Engineer: The target is CasB, a subunit of the CRISPR Cascade complex from Actinomycetes. Its site mixes charged and greasy side chains, so a binder must cover exposed hydrophobic surface without stranding polar groups away from water.

The target sequence is: MSEKTPSRYWTRFIGADGKWRRLKRRPQGEGKQRPPREDEQRPPGEDLAVLRSGLGRPAGTVFAVVPFYTSPIDDHAARRGEVSAEQAAEHVALALFGLHQQGQDSPMHKPGLSVGRALRRLRQSGRFAEEALDRRVTATVNATSVSSFAYRLRGLVDQLRSQGIPLDYDLLLKDVLDWHHADGRQRVRRRWGLAYFDWSSPSTADAQSVES

The starting nanobody is: EVQLVESGGGLVQPGGSLRLSCAASGRTSSIKVMAWFRQAPGQEREFVAGILYSFGITLYADSVRGRFTNSRDNSKNTLYLQMNSLRAEDTAVYYCAAILSLRYGTASDPSAYDYWGQGTLVTVSS

Here is the predicted structure of the unmutated complex.
Amino acid sequence: MSEKTPSRYWTRFIGADGKWRRLKRRPQGEGKQRPPREDEQRPPGEDLAVLRSGLGRPAGTVFAVVPFYTSPIDDHAARRGEVSAEQAAEHVALALFGLHQQGQDSPMHKPGLSVGRALRRLRQSGRFAEEALDRRVTATVNATSVSSFAYRLRGLVDQLRSQGIPLDYDLLLKDVLDWHHADGRQRVRRRWGLAYFDWSSPSTADAQSVES
Amino acid sequence: EVQLVESGGGLVQPGGSLRLSCAASGRTSSIKVMAWFRQAPGQEREFVAGILYSFGITLYADSVRGRFTNSRDNSKNTLYLQMNSLRAEDTAVYYCAAILSLRYGTASDPSAYDYWGQGTLVTVSS
């Protein structure tokens, strides 16, 4: 099996099932049962604080966050002192993960739970007025720049954090990356709208192909 | 209260085209989704096409994809269904429907819709 996708920071701690990865431990005395939390590989609080320091700041300019990047360097951009588009998107995702995971006992990265589906759960919680949440989500997907999209997305992630609602950070990273291009913004808007409003076509495969 | 009035139905030969209109009035600013459904004799209403207004997303039933185009004008009060390459199986009464309060469930489910028009008949026959 060929492996080519860089391992993202959150995947070091959280498995495909969305649970904390567990330490492989030497057998202990017979009959001893360990609480699950003692076995769990959790992100250090100091890492999360470093990641949060990247909120609202340009990718590549926060020295402490740069070592967390796993996205490939774009040699052309690097010659101009710039990060790649993927590094820029990863920076946003790392900073938001640091915000989202802070103070949470459960993992806030959940494979398969897209941002739109996570926001639907937020809507279902009843903790926020539906009209106000709908306006914030709509304003986010109508952002005209990556920086304004990321800024508004931060507000939504903070609301998700307040309710302990996780999301798939690989998919969030892809949404931010897609926002660099007009056709990508259209794809993200469609993905969020279909998921947030639970509005599916009779054929899910056809809905996906229409976006391409 | 929202009122929906369809128009543009009629008799057309196979391969022909028609354009349906749905005029909305009343509390139109509250509409979240507008859609077209159709019902042939002895059949249940089936989803044809819909628009999620806030995001500008259009969905189509598989049977009409590539032949029908759902759109609205800039006034936001009129929904159009351009029907091309019509076939005999497209014969049905076509209904316009609207959702004002988004609930959990699929937008292709007729029970999700708060308001319905009276329908316009489309007949495709040689």

How do they meet?

Analyst: All structures and outcomes here come from predicted complexes and their scoring, not from measurement. Numbering runs sequentially along each chain, with no antibody scheme. The binder's V33, L52, L59 and A107 gather around the target's loop residue W199, while its F55 and I57 lie against the helix carrying G193. Binder K32 and R65 form salt bridges with target E131 and D206.

Engineer: What happens with L59→G in CDR2 and S108→N in CDR3?

Analyst: The mutant scores below the starting design. L59 rests against target W199 and S200, and S108 against P202, but the mutant has no reliable placement. Glycine removes hydrophobic cover and loosens the backbone, though either mutation could be responsible.

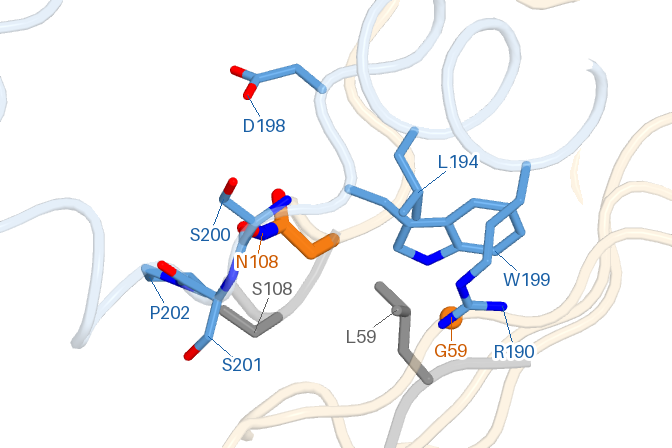
L59→G and S108→N near target W199, S200 and P202, with old side chains gray, new ones orange and target residues blue. These views use one predicted model apiece and draw its polar contacts as dashes; the text goes by what most predictions agree on, which may be fewer bonds.

Engineer: And G50→K with I57→N, both in CDR2?

Analyst: The modelled interface improves, making this the best design so far. Glycine only grazes target W199, whereas K50 lies against it and forms a salt bridge with D206. I57 offers nonpolar contact with R190, G193 and L194; N57 hydrogen-bonds to the R190 backbone, touches G193 and makes a backbone hydrogen bond to W199. The binder repositions, losing K32's bridge to E131 and T58's bond to R190. The new polar pairings plausibly outweigh those losses.

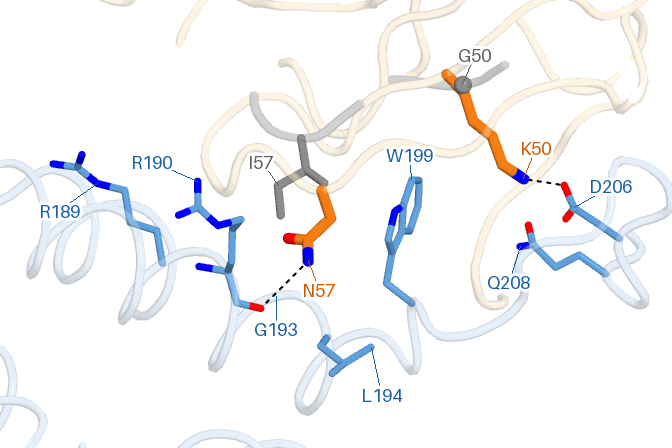
G50→K and I57→N beside target R190, G193, W199 and D206.

Engineer: Keeping both, what about F55→V in CDR2?

Analyst: It is much less likely to bind, by the model. F55 nestles among target V137, V141, R189, W192, G193 and F197. With valine, no dependable complex emerges, probably because its short, branched side chain cannot span that hollow.

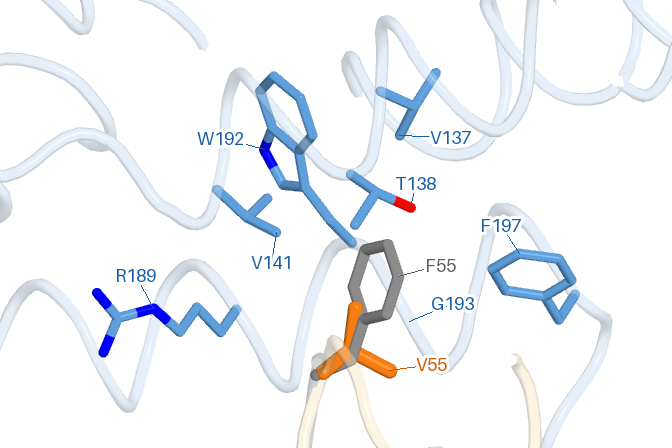
F55→V on the earlier pose, among target V137, V141, W192 and F197.

Engineer: Suppose V33→A in CDR1 comes with L59→Y and S108→Y.

Analyst: That scores far below the best design so far. V33 and L59 both touch target W199, L59 also meets P202, and S108 now hydrogen-bonds to D206. The mutant's docking is uncertain. Alanine may uncover the tryptophan, or the tyrosines may crowd the loop.

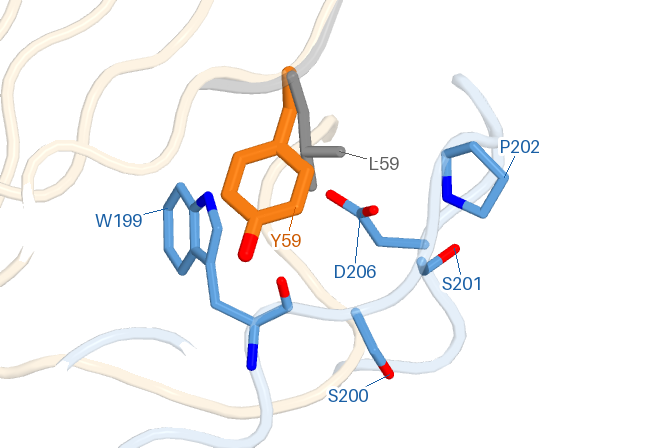
L59→Y on the earlier pose, beside target W199, S200 and P202.

Engineer: How does F55→E fare?

Analyst: The modelled interface deteriorates sharply, leaving no trustworthy pose. Target R189 might seem a partner for glutamate, but the ring also touches valines and aromatics, where shedding a carboxylate's water is likely to be costly.

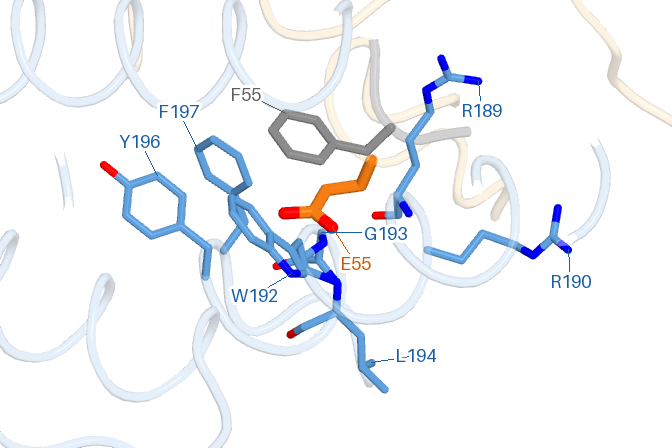
F55→E on the earlier pose, near target R189, W192 and F197.

Engineer: What about F55→M and L59→M, plus Y104→W in CDR3?

Analyst: Together they are expected to hurt badly. F55 fills its hollow and L59 covers target W199 and P202, while Y104 only brushes Q208, S209 and V210. The model cannot place the mutant securely. Flexible methionine may be a poor substitute for a flat ring, but that mutation is not isolated.

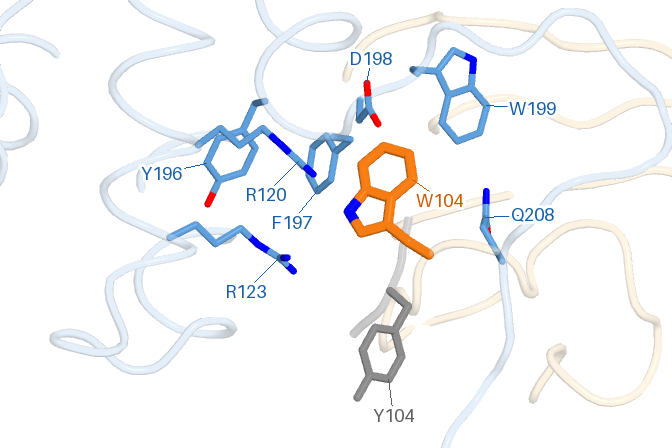
Y104→W on the earlier pose, with target Y196, F197, W199 and Q208.

Engineer: And T106→D with A107→L in CDR3?

Analyst: This mutant is less likely to bind, by the model. T106 leans on target Q208 and A107 skims D206; afterwards the arrangement is unresolved. Putting a negative charge and extra bulk near that aspartate could be unfavorable.

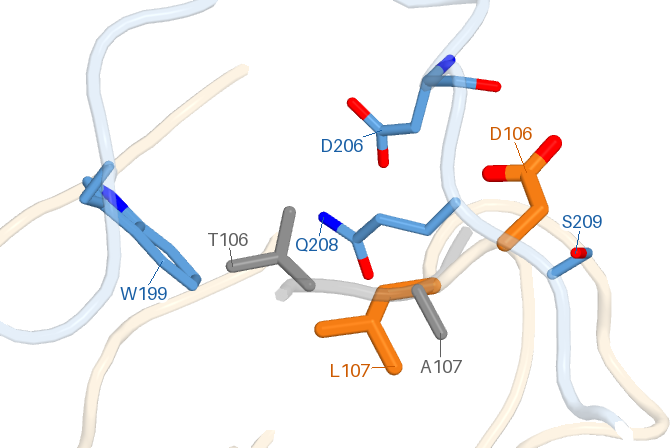
T106→D and A107→L on the earlier pose, near target D206 and Q208.

Engineer: What do F55→I, N57→F and L59→W do to CDR2?

Analyst: They score far below the best design so far, with no convincing complex. Isoleucine lacks the ring that reaches target W192 and F197, phenylalanine cannot supply N57's side-chain bond to R190, and tryptophan needs more room beside W199. Any of these could outweigh the added hydrophobic surface.

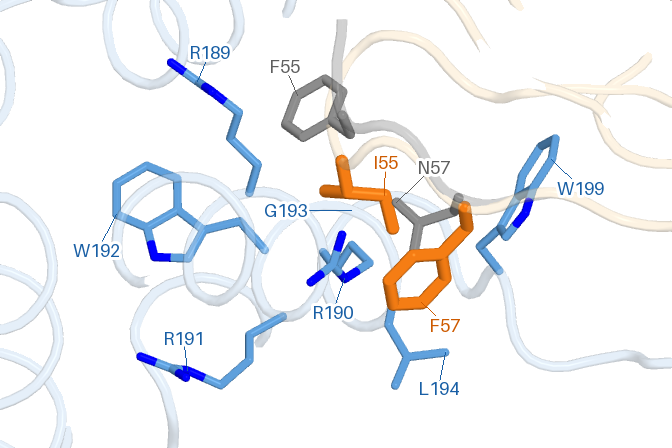
F55→I and N57→F on the earlier pose, near target R190, W192 and G193.

Engineer: How about V33→T with L102→N in CDR3?

Analyst: The modelled interface deteriorates. T33 loses valine's steady contact with target W199, and N102 leaves F197 for a faint touch on E131. The binder moves, and T58 gains a backbone bond to W199. Both mutations put polar groups where hydrocarbon meets an aromatic ring, which probably explains the loss.

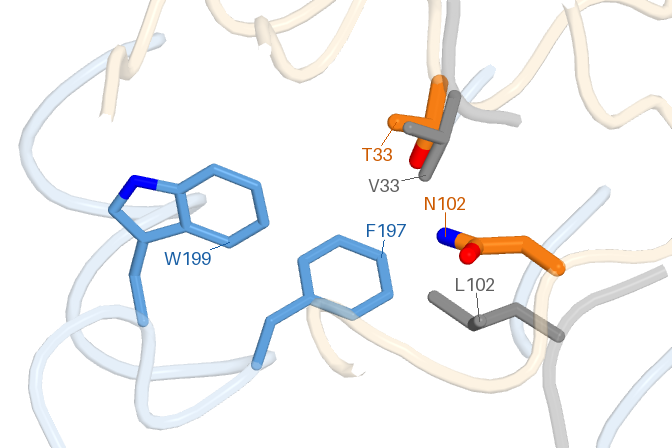
V33→T and L102→N with target F197 and W199.

Engineer: What follows from K50→Q, L59→P and S108→N?

Analyst: Binding becomes far less likely, by the model. K50 and S108 both engage target D206, and L59 covers W199 and P202. No pose is credible afterwards. Glutamine cannot form the salt bridge and proline may distort the strand, but their effects cannot be separated.

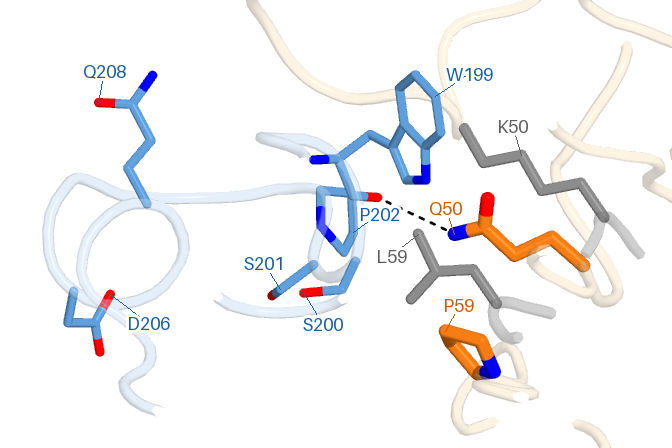
K50→Q and L59→P near target W199, P202 and D206.

Engineer: And S54→N and L59→Q in CDR2, with P110→R in CDR3?

Analyst: The modelled interface improves greatly, and all three carry forward. Serine only skirts target T138, V141, N142 and R189, while the longer N54 rests on T138 and hydrogen-bonds to N142. Q59 keeps just a light touch on W199, and position 110 has no stable contact before or after. As the binder resettles, K32 bridges to E131 and D134, and N57 lies against R190. The amide pairing with N142 is an attractive explanation, though no mutant isolates it.

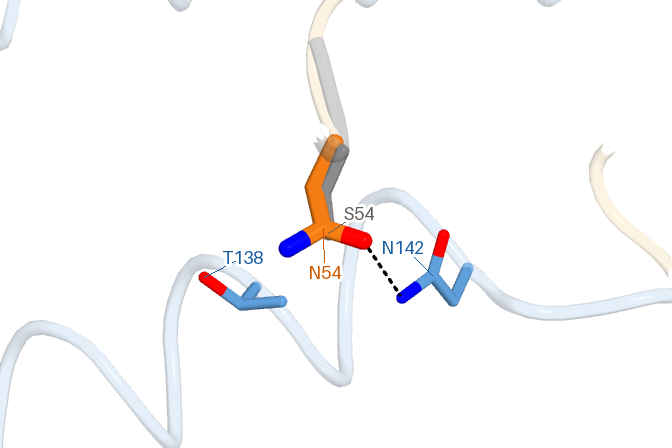
S54→N with target T138 and N142.

Engineer: From there, what does R103→Y in CDR3 do?

Analyst: It is expected to hurt. R103 has a salt bridge to target E130 and a backbone bond to R123, while tyrosine finds no lasting partner. L102's bond to R123, Y104's contact with R120 and K32's packing against D134 also go, suggesting that arginine helps position the loop in this design.

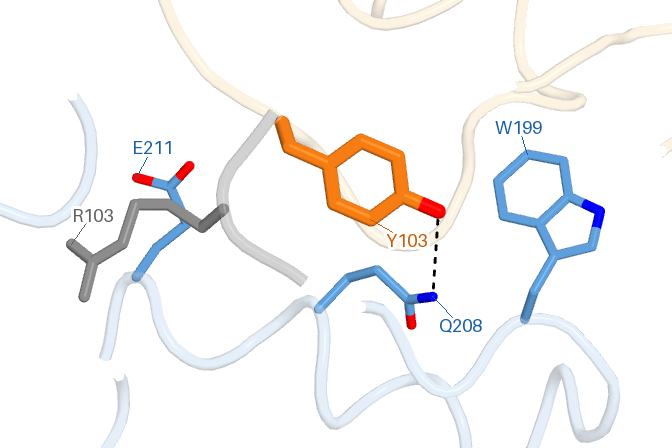
R103→Y, with the old binder overlaid on the new pose, and target W199, Q208 and E211.

Engineer: And L100→A, also in CDR3?

Analyst: It scores below the best design so far. Leucine makes only glancing contact with target E131, and alanine has no persistent contact. The binder shifts and K32 loses its bridges to E131 and D134. So little direct contact hardly explains the result; leucine may support the loops' shape.

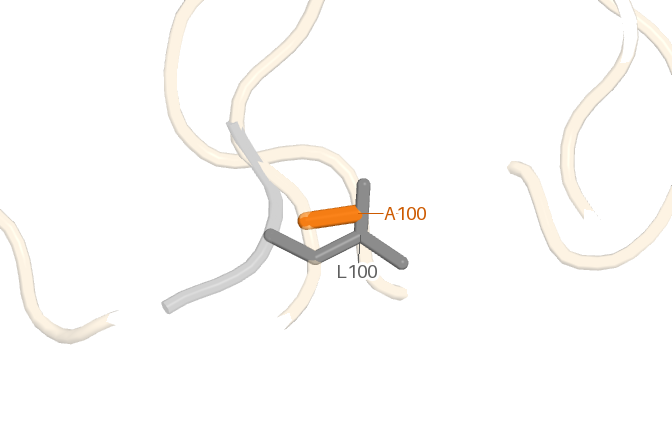
L100→A, with the old binder overlaid on the new pose and no target residue close enough to draw.

Engineer: What about N54→R with G105→Y in CDR3?

Analyst: The modelled interface deteriorates severely. R54 still touches target T138 but loses the bond to N142. G105 shares a backbone hydrogen bond with F197, whereas Y105 merely brushes T204. The binder moves, giving up K32's bridge to E131, F55's contact with R189 and L102's bond to R123. Both replacements may be too large for such close approaches.

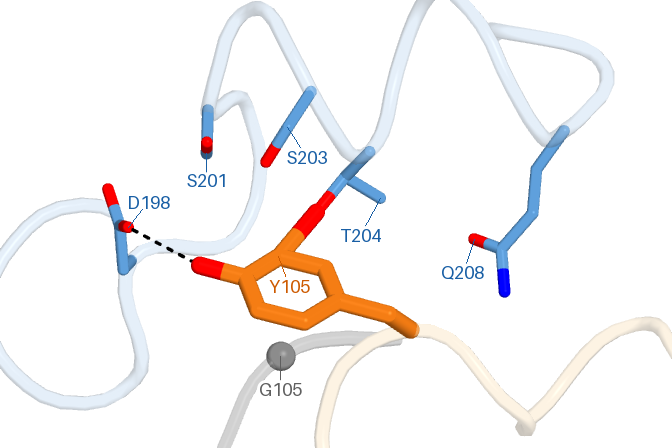
G105→Y, with the old binder overlaid on the new pose, near target S203 and T204.

Engineer: How do F55→R and T106→S turn out?

Analyst: They are expected to hurt a great deal, and the docking becomes unreliable. T106 now touches target W199 and makes a backbone bond to S203, and serine removes its methyl group. Arginine brings charge into F55's largely hydrophobic hollow, beside R189. That seems the likelier cause, given the other mutants at 55.

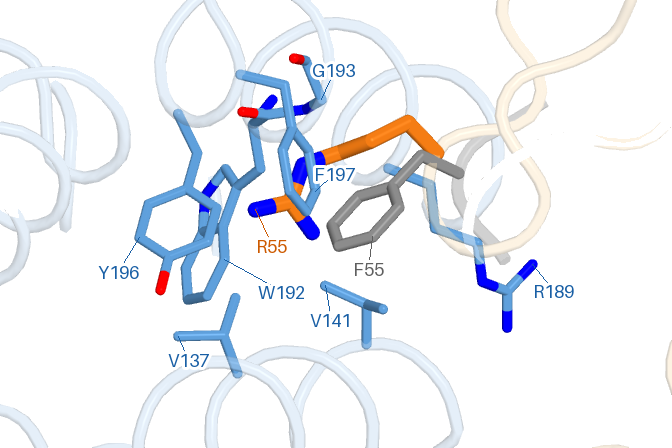
F55→R on the earlier pose, among target V141, R189, W192 and F197.

Engineer: What does K32→I in CDR1 do?

Analyst: It is more likely to bind, by the model, and is kept. Lysine bridges to target E131 and D134 and touches F197, but sits near the like-charged R123. Isoleucine retains only the F197 contact. The binder adjusts: S101 meets E131, and N57 and Y104 bond to the target backbone at W199 and Y196. G105 and A107 lose their bonds to F197 and D206, and T106 leaves W199. Relieving repulsion while covering an aromatic ring may be worth more than the salt bridges.

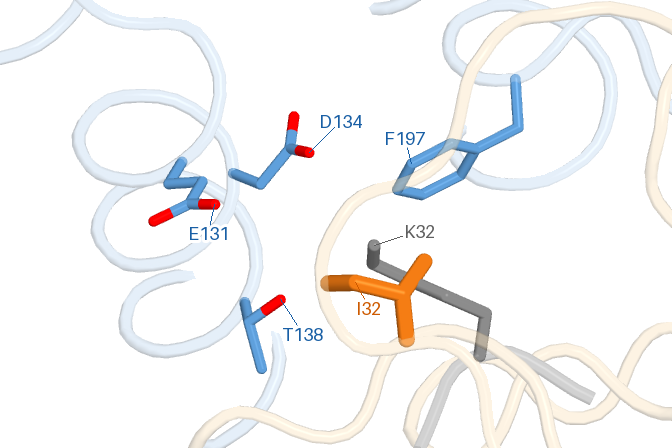
K32→I with target E131, D134 and F197.

Engineer: And N57→K with A107→V?

Analyst: That scores far below the best design so far, without a settled pose. N57 fits against target R190, G193 and W199, with hydrogen bonds to R190 and W199, and A107 touches W199. Lysine may be repelled by R190, and valine may crowd the tryptophan.

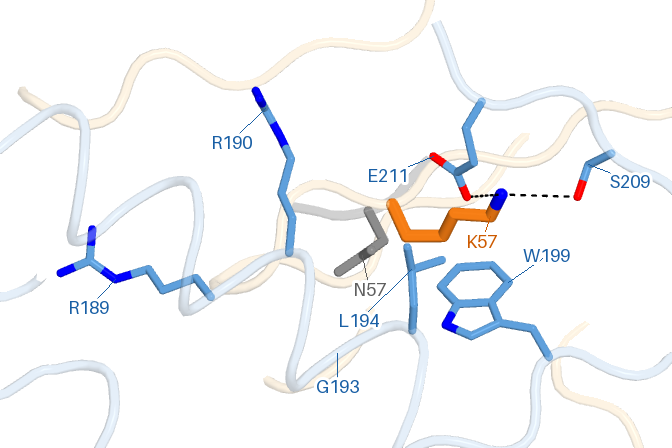
N57→K near target R190, G193 and W199.

Engineer: Which design is best overall?

Analyst: The one carrying K32→I, G50→K, S54→N, I57→N, L59→Q and P110→R. It scores far above the start, with a confidently predicted interface.

Its sequence is: EVQLVESGGGLVQPGGSLRLSCAASGRTSSIIVMAWFRQAPGQEREFVAKILYNFGNTQYADSVRGRFTNSRDNSKNTLYLQMNSLRAEDTAVYYCAAILSLRYGTASDRSAYDYWGQGTLVTVSS

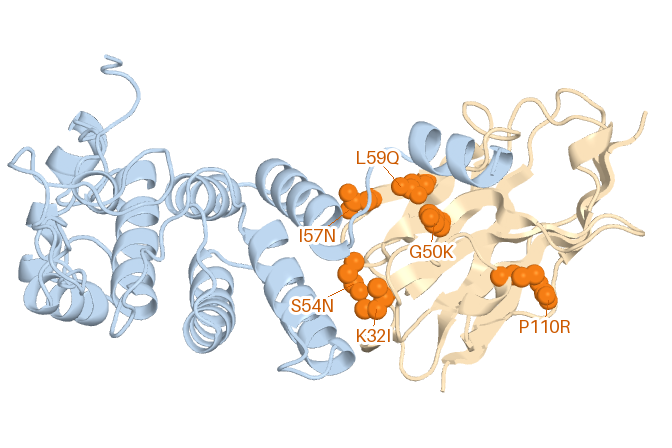
The whole final complex, target pale blue and binder pale orange, with side chains that differ from the start as orange spheres.

Engineer: What does this target want from a binder?

Analyst: The predictions favor phenylalanine at binder position 55, filling the hollow between target V137, V141, W192 and F197. They favor hydrocarbon around the exposed aromatics: I32, L52 and L102 on F197, and V33, L52, A107 and K50's long chain on W199.

Around that core, they favor neutral hydrogen-bonding groups: N54 to target N142, N57 to the R190 backbone, Q59 to the S200 backbone, S101 to E131 and Y104 to the Y196 backbone. Binder L100 and R103 seem worth keeping for loop support.

They disfavor shrinking or charging position 55. With less certainty, since these mutations come in combinations, they also disfavor polar groups at 33 and 102, bulk at 105 and 107, and positive charge at 54 or 57. Even a salt bridge may be worth surrendering when its lysine sits beside a target arginine.